# Varying an antibody Fv against a DUF2635 protein

The target is a bacterial DUF2635 domain-containing protein: MEKPKVPTFTIKPRAGIAVKDPETLEPLKKTGESKPRNTYWLRRVSDGDCTVVEPSTKQTTIKKEAKS

The starting Fv, with VH and VL each numbered sequentially: VH: EVQLVQSGAEVKKPGSSVKVSCKASGGSIKYASLSWVRQAPGQGLEWMGVIRRIYDSTNYAQKFQGRVTITADESTSTAYMELSSLRSEDTAVYYCARIERGKLGFDYWGQGTLVTVSS VL: NFMLTQPHSVSESPGKTVTISCTRSSGFGSFDELQWYQQRPGSAPTTVIYENSKRASGVPDRFSGSIDSSSNSASLTISGLKTEDEADYYCQSYDFYTQRYVFGGGTKLTVL

Predicted structure:
């Protein structure tokens, strides 16, 4: 069964905070990891638990994504 | 029912600072975020910055970085916005507005505080 | 970083339908959200639409919101237009990269 592709972004937890992935139950790495840009992870960013890590490329292309 | 009540209107001279307060009642803002949004006469809404109460962390619009400071006092359920080095262009109505944890919009707004900067 | 663009003004007669657009310069992707606020002269803004299409408490069902991903545009639609709907309307979104809030420039609705 083909799953819809959800764009990803790289996020890291706020210093001193453990933020767990609800699927793996493992805390995010302090330096950041790639996660799907879905409602759960976006709320971790907007609530201040996490921040978005800037991509290493000179141009950001992750701004466009599929509709929710 | 949450209510946001702001401090009264102020008249300031250029080069001075203003500190506007925003007191919340009728609900917890312990986990909420509080934003400040201003509106110059005849102009649109301009977002200035936010404080996330759970961490007391702030983000400011680039335009105000270095001039604005947003703070909060949990014991009184009050947020403050201080804008320094005032200019006539800072004449505006300043609103505080709440963002509930997990949300992306402003569900309650204060009544607004007119700050007039005149030489 | 993105901008939200709205028409400066729109007008329509009572009883008719008006649509106010909000265009996001980077487009609307999955899970992007848009809010709409109404502001009458001398008053603070109030929420009319949140989470793209949900009406705030007390908002009449003649107010509706939608997003059209094919045109990178969102719309606030007001049917059965009443003179009391005359106000300024703002769209707002959140920039997850910069953790900043973005308002559109506002649209003055005139009901004639």
């Amino acid at each position: 069964m083909e799953k819809p592709k959800v764009p990803t972004f790289t996020i890291k937890p706020r210093a001193g905070i453990a933020v767990k992935d609800p699927e793996t139950l493992e805390p995010l790495k302090k330096t950041g990891e790639s996660k799907p840009r879905n409602t759960y992870w976006l709320r971790r960013v907007s609530d201040g638990d996490c921040t978005v890590v800037e991509p290493s490329t000179k141009q950001t292309t992750i701004k466009k994504e599929a509709k929710s | 029912e949450v209510q946001l009540v702001q401090s009264g209107a102020e008249v300031k001279k250029p080069g001075s600072s203003v500190k506007v307060s925003c007191k919340a009642s009728g609900g917890s803002i312990k986990y909420a975020s509080l934003s400040w949004v201003r509106q110059a006469p005849g102009q649109g809404l301009e977002w200035m910055g936010v404080i996330r109460r759970i961490y007391d962390s702030t983000n400011y619009a680039q335009k105000f970085q270095g001039r604005v400071t947003i703070t909060a006092d949990e014991s009184t359920s009050t947020a403050y916005m201080e804008l320094s080095s005032l200019r006539s262009e800072d004449t505006a109505v300043y609103y505080c507005a709440r963002i509930e944890r997990g949300k992306l919009g402003f569900d309650y707004w204060g009544q607004g505080t007119l700050v007039t900067v005149s030489s | 970083n993105f901008m939200l663009t709205q028409p400066h003004s729109v007008s329509e007669s009572p009883g008719k339908t008006v649509t106010i657009s909000c265009t996001r310069s980077s487009g609307f992707g999955s899970f992007d959200e848009l809010q709409w606020y109404q502001q009458r002269p001398g008053s603070a803004p109030t929420t009319v639409i949140y989470e793209n299409s949900k009406r705030a408490s007390g908002v009449p069902d003649r107010f509706s919101g939608s997003i059209d991903s094919s045109s990178n545009s969102a719309s606030l639609t007001i049917s059965g237009l009443k003179t009391e709907d005359e106000a300024d309307y703002y769209c707002q979104s959140y920039d997850f990269y910069t953790q900043r809030y973005v308002f559109g420039g506002g649209t003055k609705l005139t009901v004639l």

Each effect described here comes from scoring a modelled interface, so structures and outcomes alike are computed, not measured.

## CDR-L1 and the VH loops

Step 1, VH Y55Q with VL F31N, leaves predicted binding about level with the starting design, which remains the reference, the best design so far. VH Tyr55 lies against target Arg14, Ile17 and Gly48 and hydrogen-bonds to Asp49. In a different pose, the glutamine keeps Gly48 and bonds to the target backbone at Val45 and Ser46. VL Phe31 covers target Arg37, Asn38, Thr39 and Leu42, whereas asparagine engages only Thr39. New hydrogen bonds may offset the lost aromatic packing.

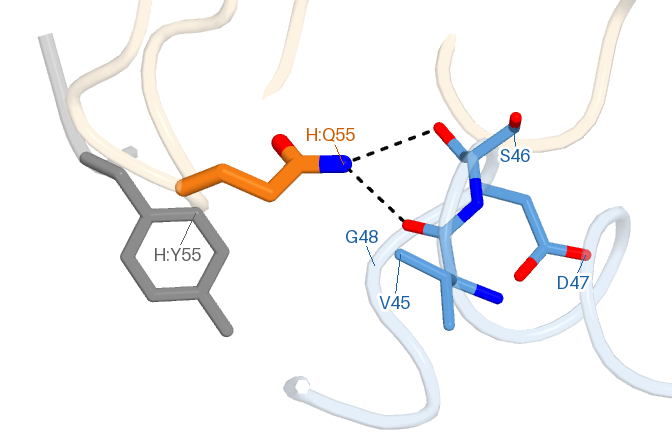
VH Y55Q near target Val45 to Gly48, with the old binder laid onto the new pose, the old side chain gray, the new one orange and the target blue. In every panel, a dashed line is a polar contact in that particular model; only those that persist from model to model count as bonds in the text.

Step 2, VH Y55F with VL S30K, is predicted to bind far worse. The variant cannot be placed reliably, so its contacts are unknown. Phenylalanine lacks the hydroxyl that VH Tyr55 offers target Asp49, and lysine adds positive charge where the VL Ser30 backbone meets target Arg37. Either could be responsible.

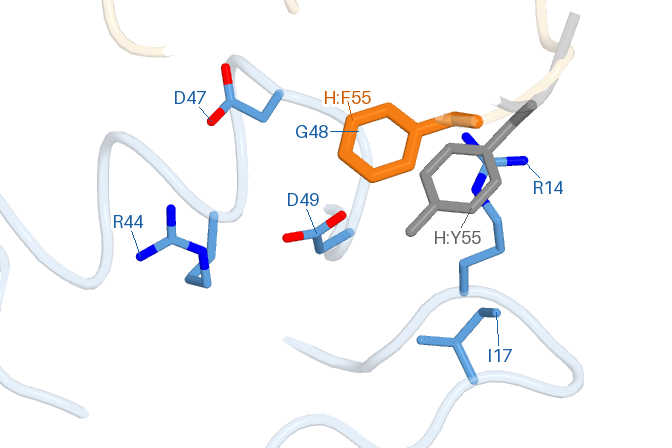
VH Y55F laid onto the reference pose, near target Arg14, Ile17, Gly48 and Asp49.

Step 3 pairs VH R101N with VL F31S and gives a poorer predicted binder. It removes the charge with which VH Arg101, in CDR-H3, bridges to target Asp47 and Asp49, along with the VL Phe31 ring. The lost salt bridges are a plausible cause, but the pose is uncertain and the two effects cannot be separated.

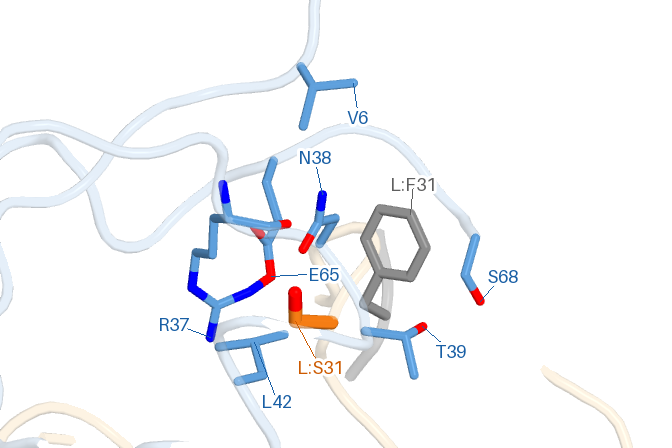
VL F31S laid onto the reference pose, near target Arg37, Asn38, Thr39 and Leu42.

In step 4, VL G29E is predicted to weaken binding. This CDR-L1 glycine has no consistent contact with the target, and the variant has no dependable pose, so contacts do not explain the result.

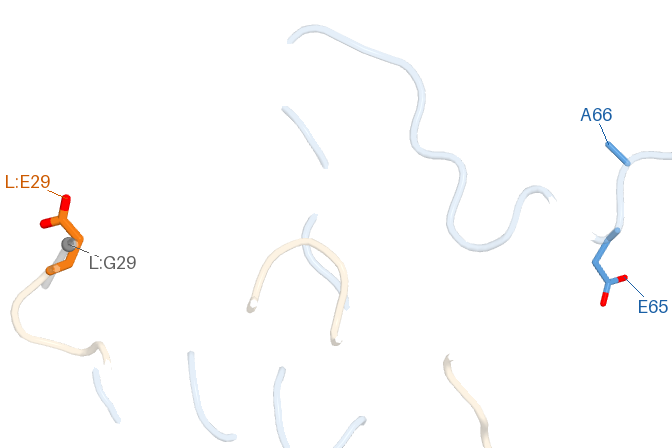
VL G29E with target Glu65 and Ala66.

## The VL loops and the target helix

Step 5, VL F96M, makes little difference to predicted binding, and the reference stays. VL Phe96, in CDR-L3, rests on Leu42, Val45 and Ser46 of the target helix. Methionine gives up Ser46 but adds target Phe9, Arg37, Trp41 and Val52. The pose also shifts, and VL Phe31 loses much of its packing, so gains and losses may cancel.

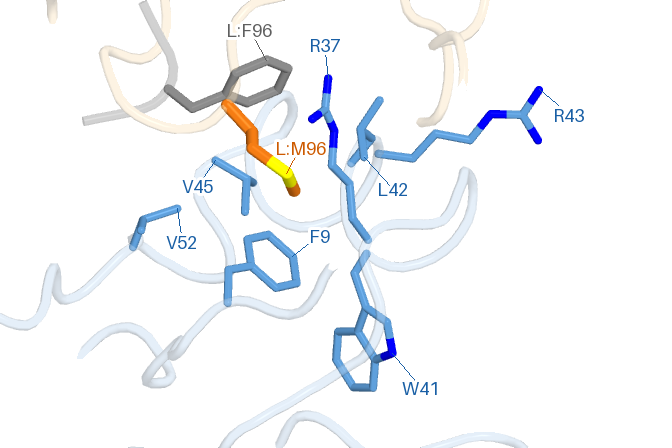
VL F96M among target Phe9, Trp41, Leu42, Val45 and Val52.

Step 6, VL F31G, is predicted to bind far better and becomes the reference. The ring's contacts with target Arg37, Asn38 and Thr39 disappear, and glycine only grazes Leu42. Elsewhere, VL Gln99 gains a hydrogen bond to the target Cys50 backbone, while VL Tyr97 lets go of target Glu54. These contacts hardly explain so large a gain. Glycine may relieve crowding or allow CDR-L1 a more suitable backbone shape.

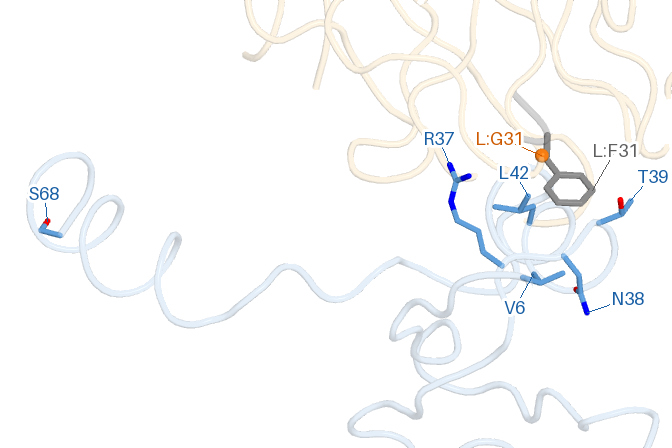
VL F31G beside target Arg37, Asn38, Thr39 and Leu42.

With VL F96V in step 7, the modelled interface improves, and the mutation is carried forward. Phenylalanine in the reference touches target Leu42 and Val45; valine keeps both and adds Phe9 and Val52 on the strands. A compact, branched side chain seems to seat better in this hydrophobic patch. VL Glu51 also gains a salt bridge to target Arg43, VH Leu104 reaches Leu42 and the VH Lys103 backbone bonds to Ser46, although VH Arg101 loses its bridge to Asp47.

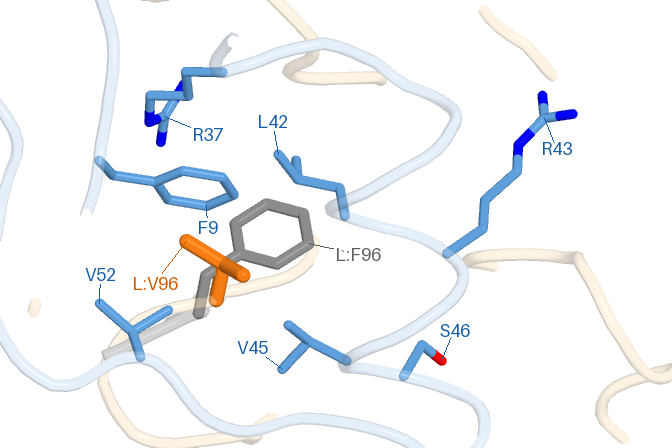
VL F96V among target Phe9, Leu42, Val45 and Val52.

Step 8, VL V96I/Y101T, is a much poorer predicted binder. Isoleucine touches the same target residues as valine, but threonine loses the hydrogen bond from VL Tyr101, also in CDR-L3, to target Ser46. VH Leu104 leaves target Leu42 as well. Suspicion falls on the missing tyrosine, though the extra bulk of isoleucine may contribute.

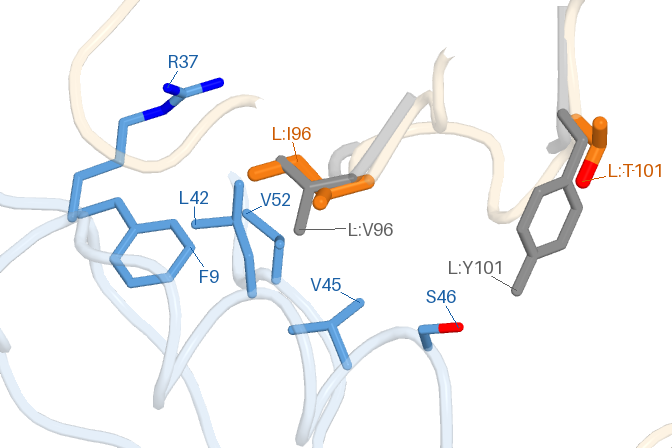
VL V96I/Y101T with target Phe9, Leu42, Val45, Ser46 and Val52.

In step 9, VL S30W/Y94S is predicted to weaken binding greatly. Tryptophan lies against target Val6 and Pro7 but forfeits the hydrogen bonds between VL Ser30 and target Arg37. In CDR-L3, VL Tyr94 both touches and hydrogen-bonds to target Ser46, while the short serine makes no lasting contact. Either loss could matter.

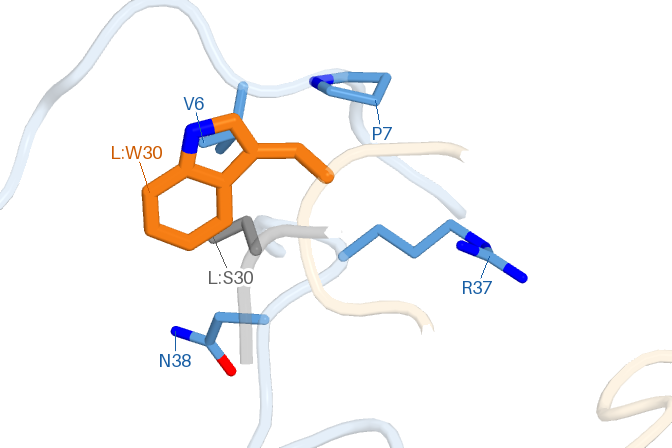
VL S30W beside target Val6, Pro7, Arg37 and Asn38.

## Around target Arg37, Ser46 and Asp47

Step 10, VH R52K, is predicted to bind far worse. VH Arg52, in CDR-H2, lies against target Asp47, close to the like-charged Arg14. Lysine instead touches target Gly48 and bonds to the Val45 backbone, while VL Gln99 loses its own bond to that backbone. Since the charge is unchanged, arginine's broad, flat guanidinium group is probably what suits this site.

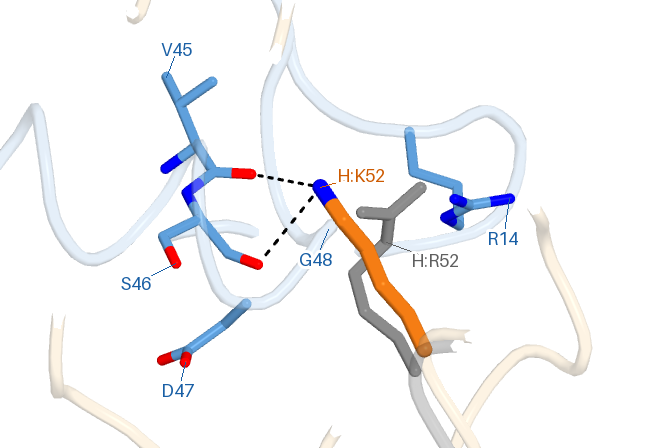
VH R52K with target Arg14, Val45, Asp47 and Gly48.

With VL D32P in step 11, the modelled interface deteriorates sharply. The salt bridge from this CDR-L1 aspartate to target Arg37 gives way to a proline contact with Thr39. The pose shifts, separating VH Ser57 from target Arg14 and VH Leu104 from target Arg43. Both the lost charge and proline's constrained backbone may be at work.

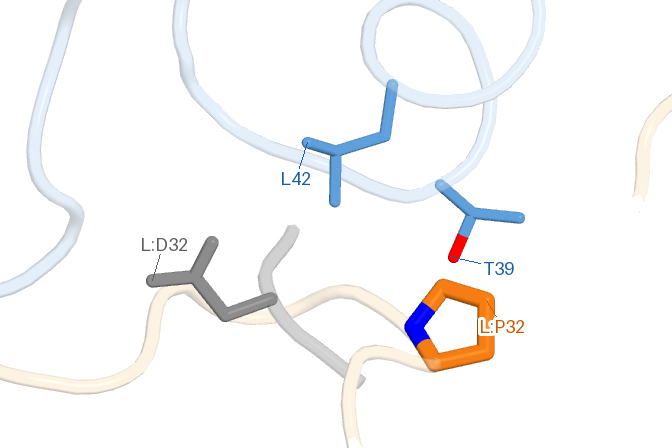
VL D32P near target Thr39 and Leu42, with the old binder laid onto the new pose.

Step 12 combines VH S33K with VL Y94F and yields a better predicted binder, which becomes the reference. VH Ser33, in CDR-H1, only brushes target Ser46, whereas lysine hydrogen-bonds to it and forms a salt bridge with Asp47. VL Phe94 gives up the tyrosine's bond to the target Ser46 backbone but covers both Val45 and Ser46, and VH Arg52 now bonds to that backbone. The charge pair and the ring's packing may both help; neither mutation is tested alone.

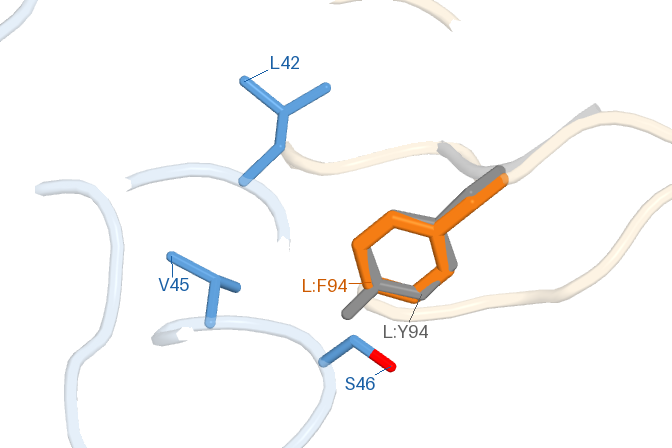
VL Y94F beside target Leu42, Val45 and Ser46.

Step 13, VL F94L, is predicted to weaken binding severely. Leucine loses target Val45 and scarcely reaches Ser46. Other contacts go too, including VL Val96 with target Phe9 and VH Leu104 with target Leu42. Hydrophobicity alone appears insufficient, and a need for the ring's size and shape would also fit the serine variant in step 9.

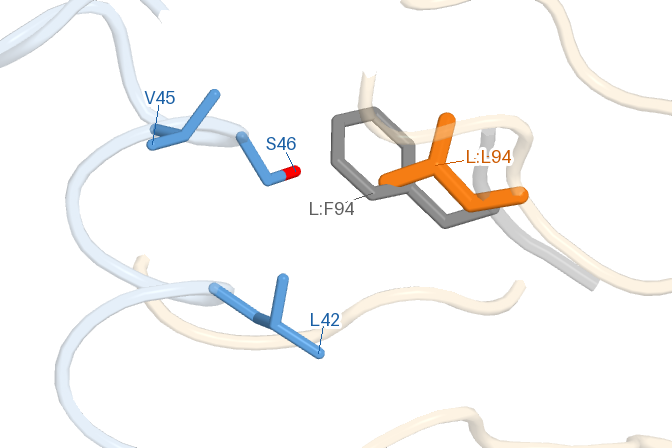
VL F94L beside target Leu42, Val45 and Ser46.

Step 14, VH G102A with VL Y101L, gives a far poorer predicted binder. The backbone of VH Gly102, in CDR-H3, hydrogen-bonds to target Arg43 and Asp47. Alanine keeps only the latter bond, perhaps because its methyl group hinders a close approach. Leucine cannot replace the bond from VL Tyr101 to target Ser46. This echoes step 8, but both steps remove that tyrosine alongside another mutation.

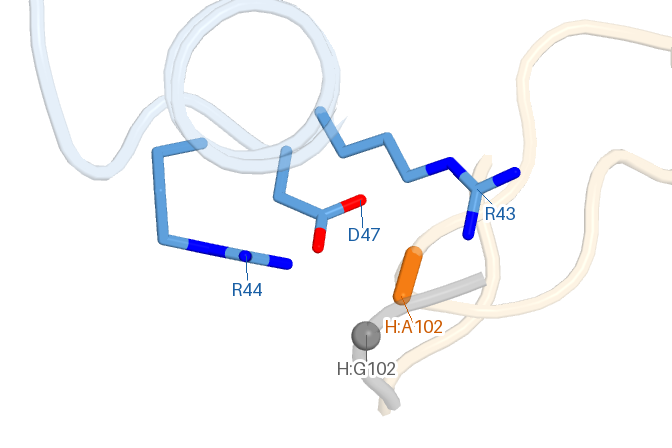
VH G102A with target Arg43, Arg44 and Asp47.

## The CDR-H2 and CDR-L1 flanks

In step 15, VH S57L with VL S30G is predicted to bind about as well as the reference and is not kept. Leucine trades the hydrogen bond from VH Ser57 to target Arg14 for packing against the same residue. Glycine loses target Pro7 and the serine side chain's bond to Arg37, yet its backbone still bonds to Arg37. Both serine side chains seem dispensable, unless the effects compensate.

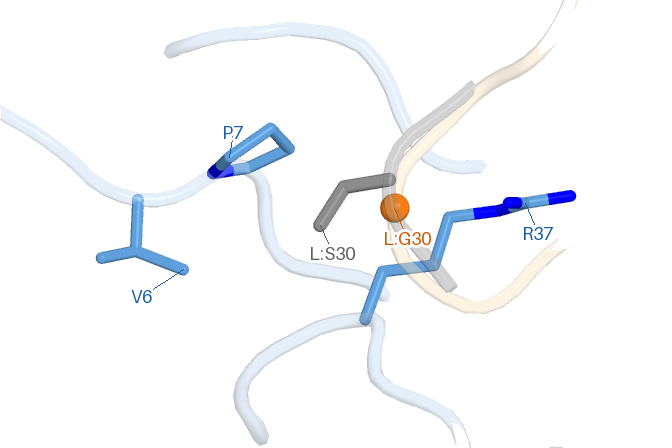
VL S30G near target Val6, Pro7 and Arg37.

Step 16 introduces VL E33Y, and the modelled interface deteriorates greatly. This CDR-L1 glutamate forms a salt bridge with target Arg43. Tyrosine instead hydrogen-bonds to target Thr39 and lies against it and Leu42, while VH Leu104 loses contact with Arg43. The added packing apparently cannot make up for the charge pair.

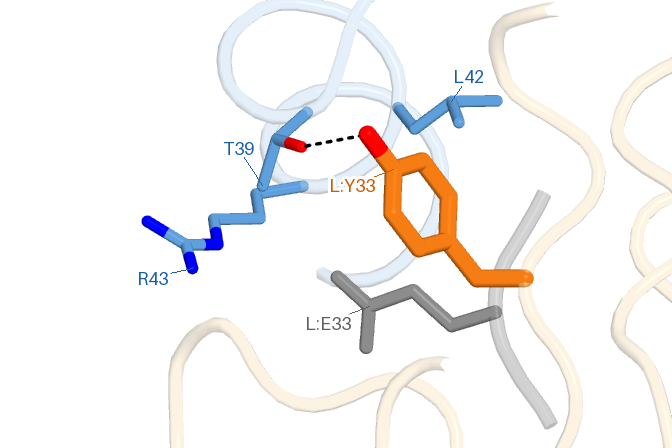
VL E33Y with target Thr39, Leu42 and Arg43.

Step 17, VL S30E, leaves predicted binding essentially unchanged, so the reference stands. Glutamate exchanges the serine's contacts with target Pro7 and Arg37 for contacts with Val6 and Asn38, and forms no salt bridge. The hydrogen bonds to Arg37 therefore look replaceable, which suggests that their loss alone does not explain step 9.

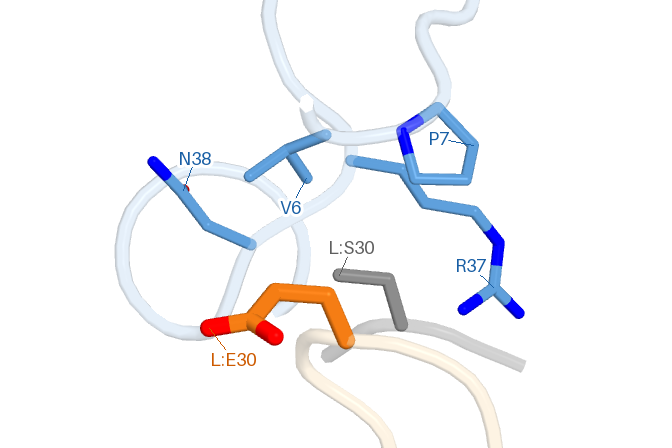
VL S30E near target Val6, Pro7, Arg37 and Asn38.

## The whole interface

The best design is the reference from step 12, which carries VH S33K and VL F31G/Y94F/F96V. It has a confidently modelled interface and is predicted to bind far better than the start.

Its sequence is: VH: EVQLVQSGAEVKKPGSSVKVSCKASGGSIKYAKLSWVRQAPGQGLEWMGVIRRIYDSTNYAQKFQGRVTITADESTSTAYMELSSLRSEDTAVYYCARIERGKLGFDYWGQGTLVTVSS VL: NFMLTQPHSVSESPGKTVTISCTRSSGFGSGDELQWYQQRPGSAPTTVIYENSKRASGVPDRFSGSIDSSSNSASLTISGLKTEDEADYYCQSFDVYTQRYVFGGGTKLTVL

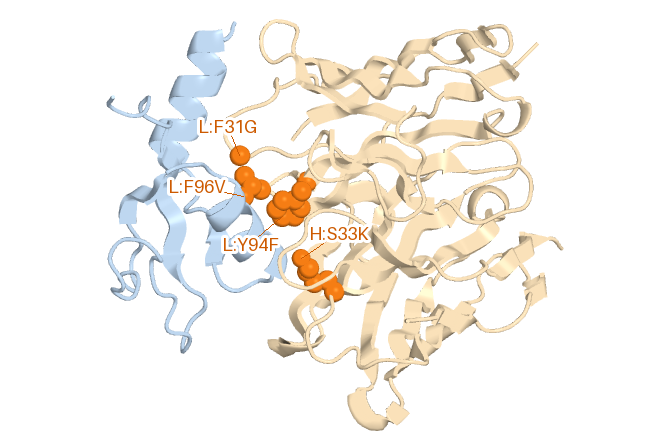
The final complex, with the target pale blue, the binder pale orange and the side chains that differ from the start as orange spheres.

The predictions favor a binder that fits closely around the target helix. In CDR-L3, that means a compact hydrophobic residue, VL Val96, against target Phe9, Leu42, Val45 and Val52, and an aromatic ring at VL 94 over target Val45 and Ser46. In CDR-L1, glycine is preferred to phenylalanine at VL 31, despite touching less of the target.

They also favor complementary charges: VL Asp32 for target Arg37, VL Glu33 for target Arg43, and specifically arginine at VH 52 beside target Asp47. VH Lys33, Tyr55, Arg101 and Gly102 and VL Tyr101 supply further polar contacts and look worth keeping, although the evidence for each comes from paired mutations. VL 30, and possibly VH 57, allow some variety.

The changes to avoid, by these predictions, are trading the CDR-L1 salt bridges for packing, removing the ring at VL 94, and treating lysine as equivalent to arginine at VH 52.